Interviewer: The target is a sugar-binding transcriptional regulator from Chloroflexota, possibly only one domain of it. A 63-residue minibinder is the first baseline.
Target sequence: MTQLSGERRALLARVATLYYEKNLTQAEIAKQLNISRPQVSRLLAEGRQEGVVEIIIHHPVDKNTALKQSLKEFFNLKDVRLLKTGEMGYAQLVERLGVIAARHLEAMLEDDMILGISWNTGVYQVVNALRAARQKKVTVVQLTGTVGSINPMIDGPDLTRWLAQTLGGQYKYLRAPLLVESAETRQVLLKDRAIREEMMLMDRMDMALVGIGSLTPGLSSFLLAGYITETELREIIRQGGVGDICSYHFDLNGNVLPLELHNRLIGVSLETLRKTPYVIGVGGGLDKAAAVLGALRLGVIDCLITDEVAAKAVLKMAKAG
Starting binder: MEPSVRIEVLPREDGVEVVVHVRDARGERTATPWPDVDPDEVPLEPNAVDRLRASGARMRRLN

Modelled complex:
Amino acid sequence: MTQLSGERRALLARVATLYYEKNLTQAEIAKQLNISRPQVSRLLAEGRQEGVVEIIIHHPVDKNTALKQSLKEFFNLKDVRLLKTGEMGYAQLVERLGVIAARHLEAMLEDDMILGISWNTGVYQVVNALRAARQKKVTVVQLTGTVGSINPMIDGPDLTRWLAQTLGGQYKYLRAPLLVESAETRQVLLKDRAIREEMMLMDRMDMALVGIGSLTPGLSSFLLAGYITETELREIIRQGGVGDICSYHFDLNGNVLPLELHNRLIGVSLETLRKTPYVIGVGGGLDKAAAVLGALRLGVIDCLITDEVAAKAVLKMAKAG
Amino acid sequence: MEPSVRIEVLPREDGVEVVVHVRDARGERTATPWPDVDPDEVPLEPNAVDRLRASGARMRRLN
Repeated sequence: MTQLSGERRALLARVATLYYEKNLTQAEIAKQLNISRPQVSRLLAEGRQEGVVEIIIHHPVDKNTALKQSLKEFFNLKDVRLLKTGEMGYAQLVERLGVIAARHLEAMLEDDMILGISWNTGVYQVVNALRAARQKKVTVVQLTGTVGSINPMIDGPDLTRWLAQTLGGQYKYLRAPLLVESAETRQVLLKDRAIREEMMLMDRMDMALVGIGSLTPGLSSFLLAGYITETELREIIRQGGVGDICSYHFDLNGNVLPLELHNRLIGVSLETLRKTPYVIGVGGGLDKAAAVLGALRLGVIDCLITDEVAAKAVLKMAKAG
Repeated sequence: MEPSVRIEVLPREDGVEVVVHVRDARGERTATPWPDVDPDEVPLEPNAVDRLRASGARMRRLN
């Protein structure tokens, strides 16, 4: 692949500037530069292909003020951001929620903040959508231990490092596995100086970004990571489980289930999340509505980022019970 | 510093903004050529700004 010359890049940027900033038509640009109109069209396309021109579409938020206000009042939330949903698949929905969440995160971040993040495909989409043009002196903290058995791109260490690098800030790992074999092993690891210091840093975070996990078949991160079998997932569901935040599984009423596996997790506590000044929870789709309701009732979320369909279902369920 | 043009279609309560960030030899600048674009008219693909412009969206220059 031939590298783009500095002279070629300057031409592409000049044509793009005339078109996008100066509002000239392609015919006017062709006349000004003494080239053909088809040549201008090709130069604009090349500029996009070569990365000289970047076009970023931030998906529209839902204008439904009544729905947002109802959610805020019912769940005592500081903020709600809703994606207006049309016909789209779940993967596209998660990507678009990521864009909305990234815009909100960029607006809220300030220098010297400590930001905690969890792992999952939802958090990945937020990090992937971040387009911070200015550096922020932020410390990004990994909230949960490492999964290791999944795509590294969505695992905690890579997401934490990637987010920090995008912001121009610093990152701090949690140098532990997410799930260990016993409660005794967990207690031993929590006494390790490095792990203890990393956990203590979480007590000082200003903001957290967490995904709302679902127990719907095909969406359970714990099942997909191989931490539980399908039989174990069905038992969690039988006990009333609807979702998780940072691997703590809860029922529709926001009560943490008394699961033995919770005694083997290494990562942020729900108490720490409740004390955190601003927790952003991301999750959507109709199949996640029960998980979203449970997460809201759990009481750790200050800002909900979801889609309007899930939000309506959440309110309907909340009012019925 | 490498020359570049970055175009953002930003959500607003009652519409979207199209914001153009230009980096060139003169430095960095920002323009908002399309205030008040209907959010339901926002294309969701890579050539979105070209399609908005082709639909008759009017760009407004900033001073």
Where on the target does the binder sit?

Designer: It sits on a patch built around the target strand V53 to H58, flanked by helix residues such as R9, A13, Y20 and E21 and by loop residues such as N23, H59 and P60. The binder's first strand, V5 to V9, pairs with the target strand backbone to backbone, while its helix lies over Y19, Y20 and N23. The structures and every change in binding are computed predictions; none of it is measured.

Interviewer: The first step combines P3M, V9Y and A31N. Does this version improve binding over the baseline?

Designer: In the baseline, P3 packs against the target's R9 and bonds to it through its backbone, V9 pairs with I56 and H58 and covers I57, and A31 only grazes E21. No, binding is predicted to decline, so the baseline stays. The new pose is too uncertain to read contacts from. Perhaps the larger Y9 fits poorly over I57, but the three substitutions can't be separated.

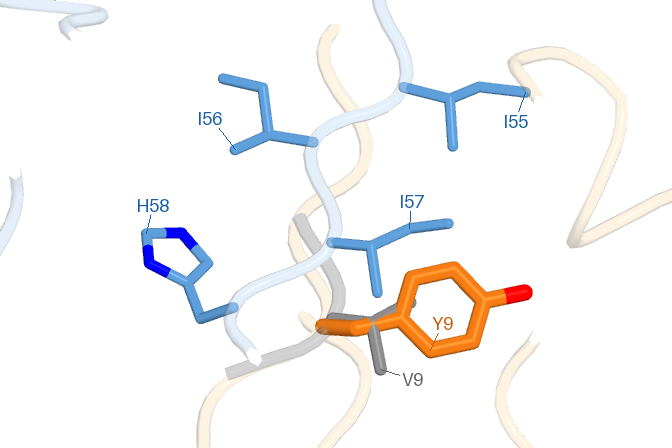
V9Y near the target's I55, I56, I57 and H58, with the old side chain gray, the new one orange and the target's residues blue. The close-ups each come from a single predicted structure, whose polar contacts are dashed; the description keeps to bonds found in a majority of the models.

Interviewer: Next come E2R, E8D and P33F. What is the net effect on binding?

Designer: E2 packs on the target's R9, E8 packs on I56 and hydrogen-bonds to H58, and P33 makes slight contact with Y20. The prediction is a net gain, and this triple variant becomes the baseline. D8 keeps the bond to H58, R2 still lies against R9 despite the matching charge, and F33 now packs on E21. The larger F33 surface may help, though no single substitution can claim the gain.

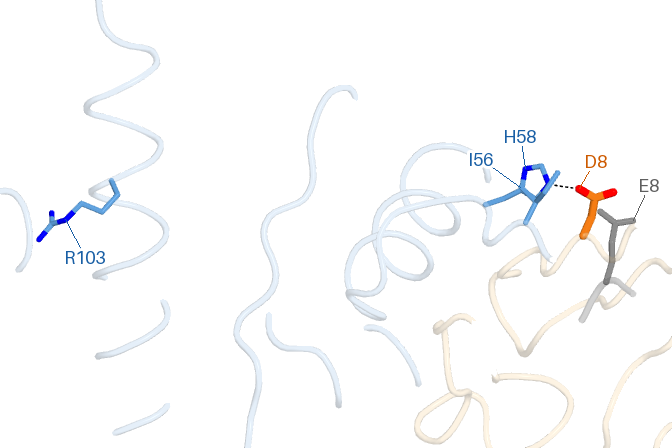
E8D near the target's I56 and H58.

Interviewer: The next step is R2M, I7E, R29Y and R53H. How does it compare with the baseline?

Designer: R2 packs on R9. I7 packs on the target's Y20 and I55 within the strand pairing, R29 forms a salt bridge with E21, and R53 hydrogen-bonds to N23 and to the backbone of Y19, N23 and L24. The variant is predicted to bind far worse, so it is dropped. Its pose can't be trusted in detail. A charged E7 would suit the greasy surface of I55 badly, which is one plausible cause among four changes.

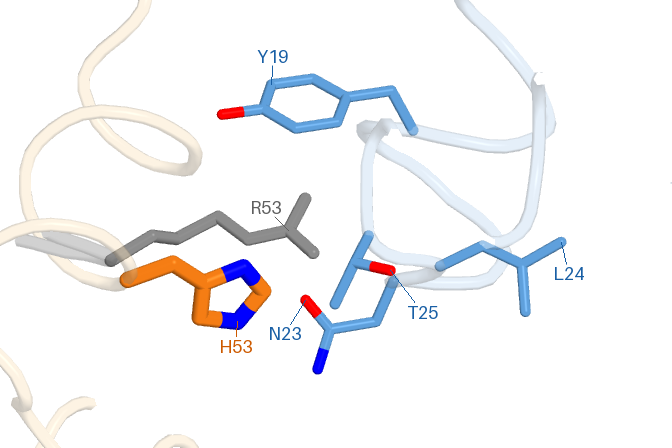
R53H, laid onto the earlier design's pose, near the target's Y19, N23, L24 and T25.

Interviewer: Now R53P alone, replacing that same hydrogen-bonding arginine. Does it make the binder stick better?

Designer: No, it is predicted to make binding worse, and R53 stays. P53 has no lasting contact with the target, and the whole pose shifts, with P46 and V49 now packing on I55. Proline's side chain can't hydrogen-bond, so the arginine's links to the Y19–L24 stretch are probably what is missed.

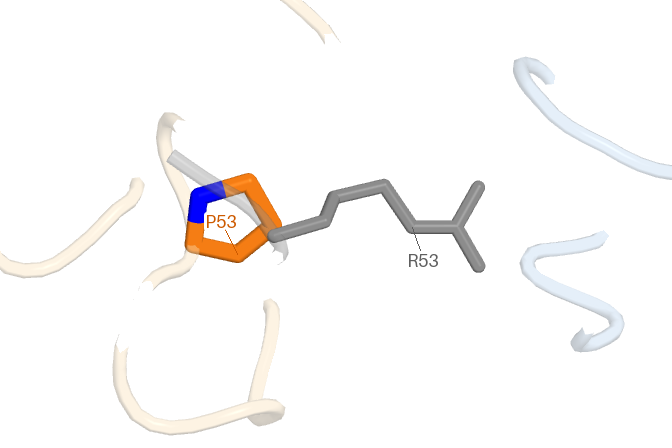
R53P, with the old binder laid onto the new pose; no target residue is close enough to be drawn.

Interviewer: E13I is next, in a loop where E13 has no lasting contact with the target. What affinity change is expected?

Designer: None to speak of, so the baseline is kept. I13 just grazes the target's L83, which is probably too little contact to matter.

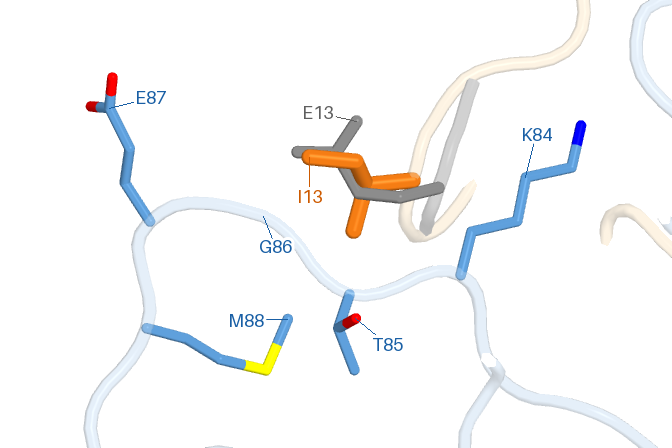
E13I near the target's K84, T85, G86, E87 and M88.

Interviewer: The next step joins V42Q, V49Y and R53N. Is binding improved over the baseline?

Designer: V42 touches nothing steadily, V49 packs on the target's Y20, and R53 has the bonds already described. No, binding is predicted to decline, and the baseline holds. Y49 gains a hydrogen bond to the backbone of Y20, but N53 only packs on Y19, and the pose moves. The shorter N53 probably can't replace the arginine's bonds, though V49Y may also contribute.

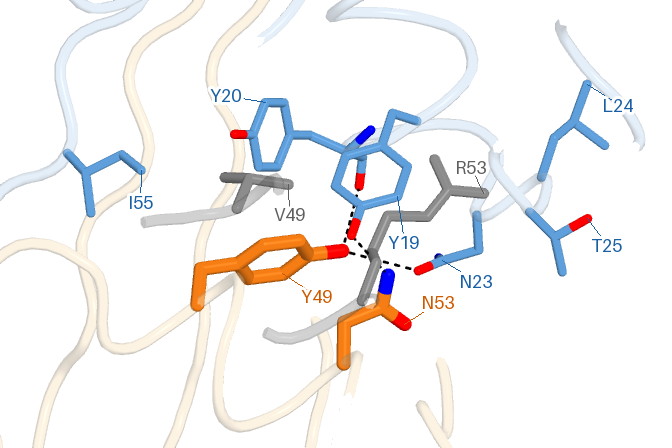
V49Y and R53N near the target's Y19, Y20, N23 and I55.

Interviewer: Consider R2Y, where R2 packs on the target's R9 despite their like charges. What is the net effect?

Designer: No net effect is predicted, so R2 remains. Y2 makes only slight contact with R9, while neighbouring P3 picks up packing on A13. The small loss and small gain may cancel.

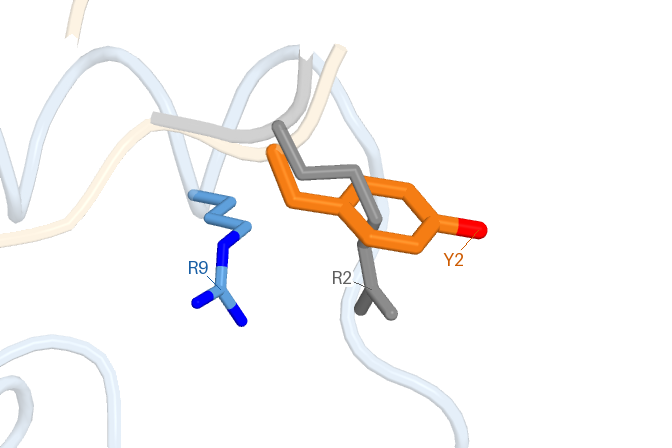
R2Y near the target's R9.

Interviewer: Next are R2M, D8N, L10F and F33L. How does this variant compare?

Designer: R2 packs on R9, D8 bonds to and packs on H58, L10 also packs on H58, and F33 packs on E21. The variant is predicted to bind worse than the baseline, which stands. M2, N8 and F10 keep their partners, but L33 only brushes Y20. Losing F33's packing may hurt, yet R61 gains a salt bridge with E21, so the contacts don't fully explain the result.

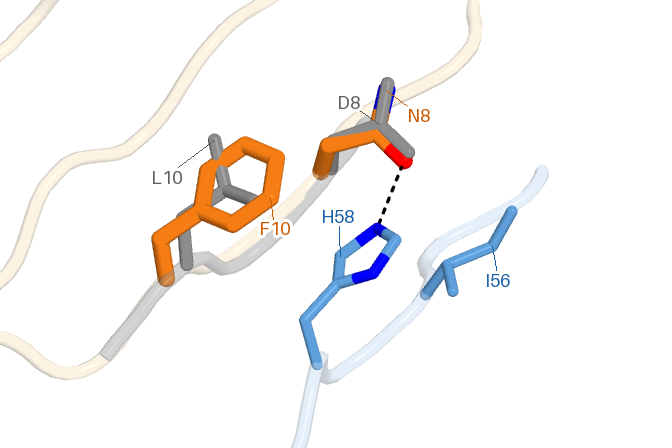
D8N and L10F near the target's I56 and H58.

Interviewer: I7V is a single substitution in the binder's first strand, where I7 packs on the target's Y20 and I55 and pairs with E54 and I56. Does it improve binding?

Designer: Yes, it is predicted to improve binding, and V7 joins the baseline. All of those contacts remain, so they don't explain the gain. Perhaps the slightly smaller side chain simply fits better.

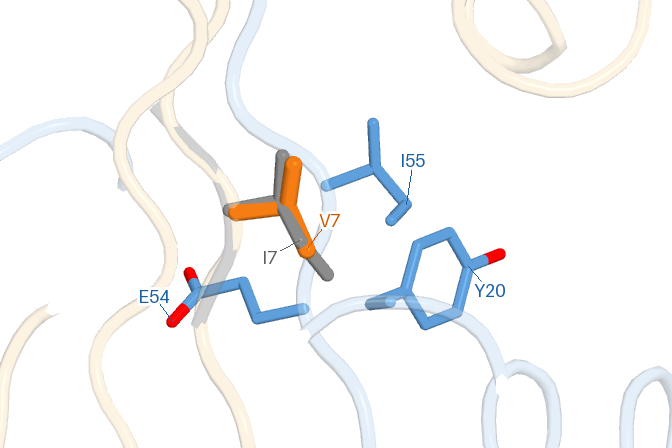
I7V near the target's Y20, E54 and I55.

Interviewer: Now V22Y, in the second strand. What change in affinity is expected?

Designer: V22 packs on the target's T17 and E21. A large decrease is predicted, so V22 stays. Y22 hydrogen-bonds to E21 but loses T17, and P3 swaps its contacts with R9 for packing on E54. The bulkier ring may push the binder's first residues out of place, and the new bond doesn't make up for it.

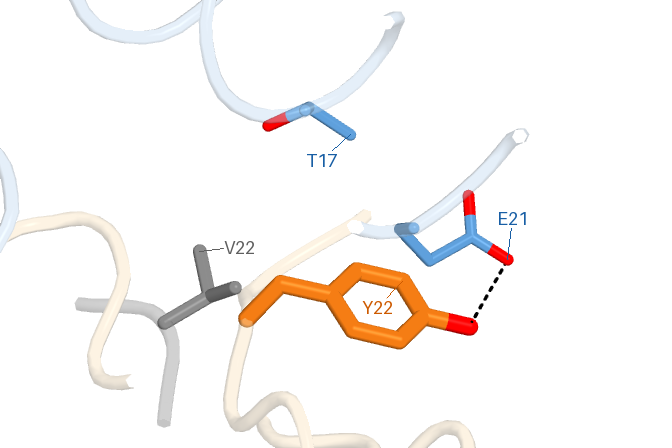
V22Y near the target's T17 and E21.

Interviewer: The next step is R2E, L10Y, L44D and E45A. Does this version beat the baseline?

Designer: R2 packs on R9, L10 on H58, and L44 on I57 and P60, while E45 forms a salt bridge with the target's R96. No, binding is predicted to be on a par, and the baseline is unchanged. E2 gains a salt bridge with R9, D44 hydrogen-bonds to H59, and Y10 still packs on H58, but A45 only grazes I57. One salt bridge gained for one lost may explain the balance.

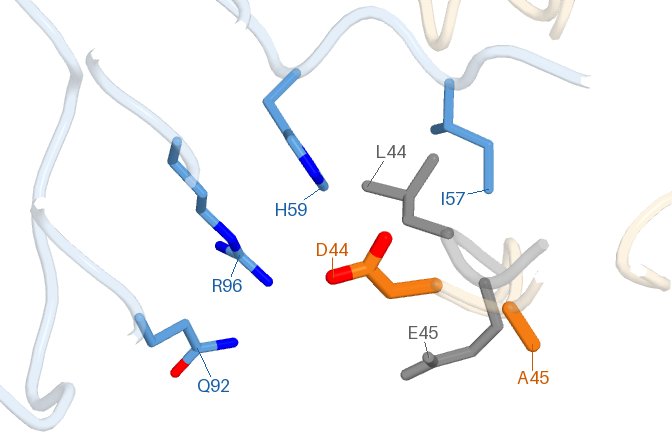
L44D and E45A near the target's I57, H59 and R96.

Interviewer: Take F33Y alone, where F33 packs on the target's E21. What is its net effect?

Designer: None is predicted, so F33 is retained. Y33 still packs on E21, adds packing on N23 and hydrogen-bonds to the backbone of E21. The cost of burying a polar hydroxyl may offset that bond.

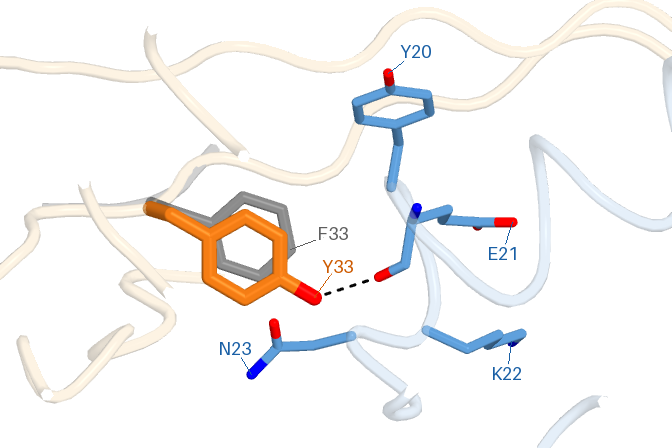
F33Y near the target's Y20, E21, K22 and N23.

Interviewer: Now A31L, F33N and R53M together. How does the binder fare against the baseline?

Designer: A31 barely meets E21, F33 packs on E21, and R53 holds Y19, N23 and L24. The variant is predicted to bind far worse and is set aside. L31 packs on E21, but N33 loses lasting contact, and M53 packs on Y20 without the hydrogen bonds. Losing both an aromatic contact and the arginine's bonds is a likely cause, though the shares can't be divided.

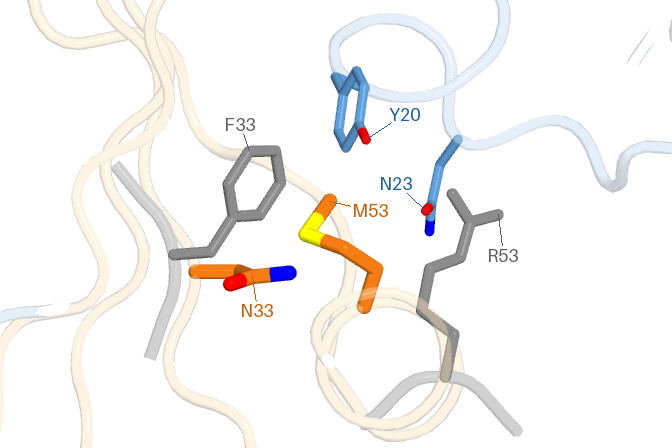
F33N and R53M near the target's Y20 and N23.

Interviewer: The next step is R2S, P3L, R29E and E45R. Does it help the binder stick?

Designer: R2 and P3 both contact R9, R29 forms a salt bridge with E21, and E45 forms one with R96. No, binding is predicted to become much worse, and the baseline stays. The pose is too unsure to interpret. R29E and E45R would each set like charges against each other, which probably contributes.

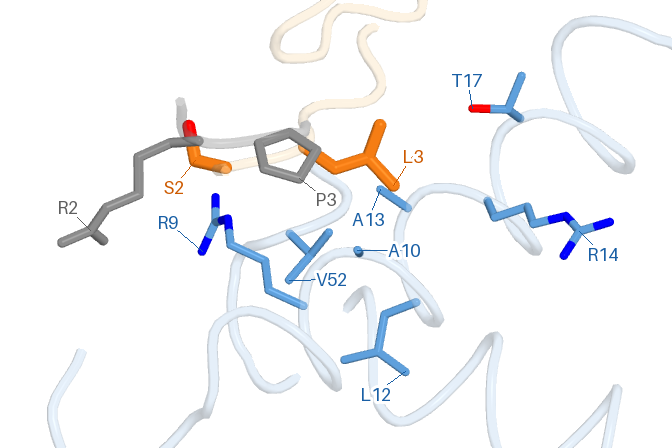
R2S and P3L, laid onto the earlier design's pose, near the target's R9, A10, A13 and V52.

Interviewer: Next, E45D, P46V, V49R and M59L. What is the expected affinity change?

Designer: E45 pairs with R96, P46 grazes I55 and I57, V49 packs on Y20, and M59 packs on N23. A large decrease is predicted, so none of these is kept. D45, R49 and L59 all lack steady contacts, V46 only skims I57, and the pose shifts. A charged R49 is a poor substitute for greasy V49 beside Y20, but the four changes remain entangled.

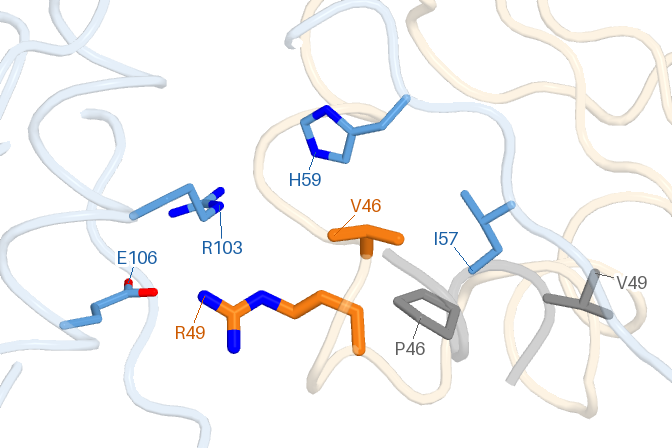
P46V and V49R near the target's I57, H59, R103 and E106.

Interviewer: Then L10I, P11L, P35Y and L44D. Is binding improved over the baseline?

Designer: L10 and P11 pack on H58, P35 has no steady contact, and L44 packs on I57 and P60. Yes, binding is predicted to improve, and all four substitutions are carried forward. L11 now packs on I57, H59 and P60 and pairs with H58 through its backbone, while D44 hydrogen-bonds to H59. I10 still packs on H58, and Y35 barely reaches N23. Leucine can extend strand pairing more readily than proline, so L11 may matter most, but nothing isolates it.

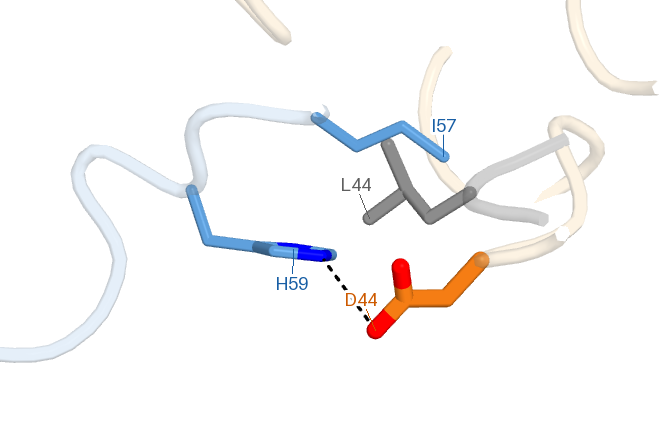
L44D near the target's I57 and H59.

Interviewer: Which design is best overall?

Designer: This latest baseline is, and it is predicted to bind far better than the starting design.
Best design: MRPSVRVDVILREDGVEVVVHVRDARGERTATFWYDVDPDEVPDEPNAVDRLRASGARMRRLN

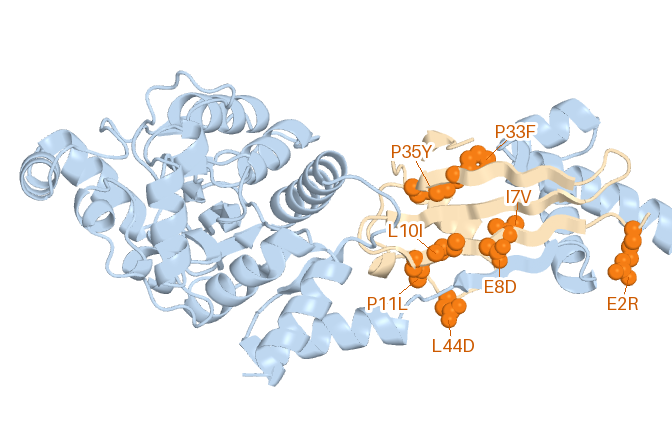
The whole final complex, with the target pale blue, the binder pale orange and the side chains that differ from the start shown as orange spheres.

Interviewer: What, then, does this target want from a binder?

Designer: The predictions favor a first strand that pairs with the target's V52 to H58, with small or medium greasy side chains facing the target. V7 is the clearest case, since it gained alone; a charge there appeared only in a failed group. D8 suits H58, and L11 covers I57 to P60, though both arrived in groups.

R53 deserves the firmest protection. Proline alone weakened binding, and histidine, asparagine and methionine appeared only in losing groups. Keep V22 compact, because tyrosine alone was costly. An aromatic at 33 is favored, with F and Y about equal, while L and N appeared only in losing groups. R29 should probably stay positive to face E21, and V49 greasy beside Y20, though neither was tested alone.

Position 2 is forgiving: R and Y come out level, and E sat in a group that broke even. D44 offers H59 a hydrogen bond, but it appeared in both a neutral group and an improved one, so it isn't enough by itself. The salt bridge from E45 to R96 looks dispensable, as a neutral group lacked it. Above all, avoid bulk at V22, lost hydrogen bonds at R53, and like charges facing E21 or R96.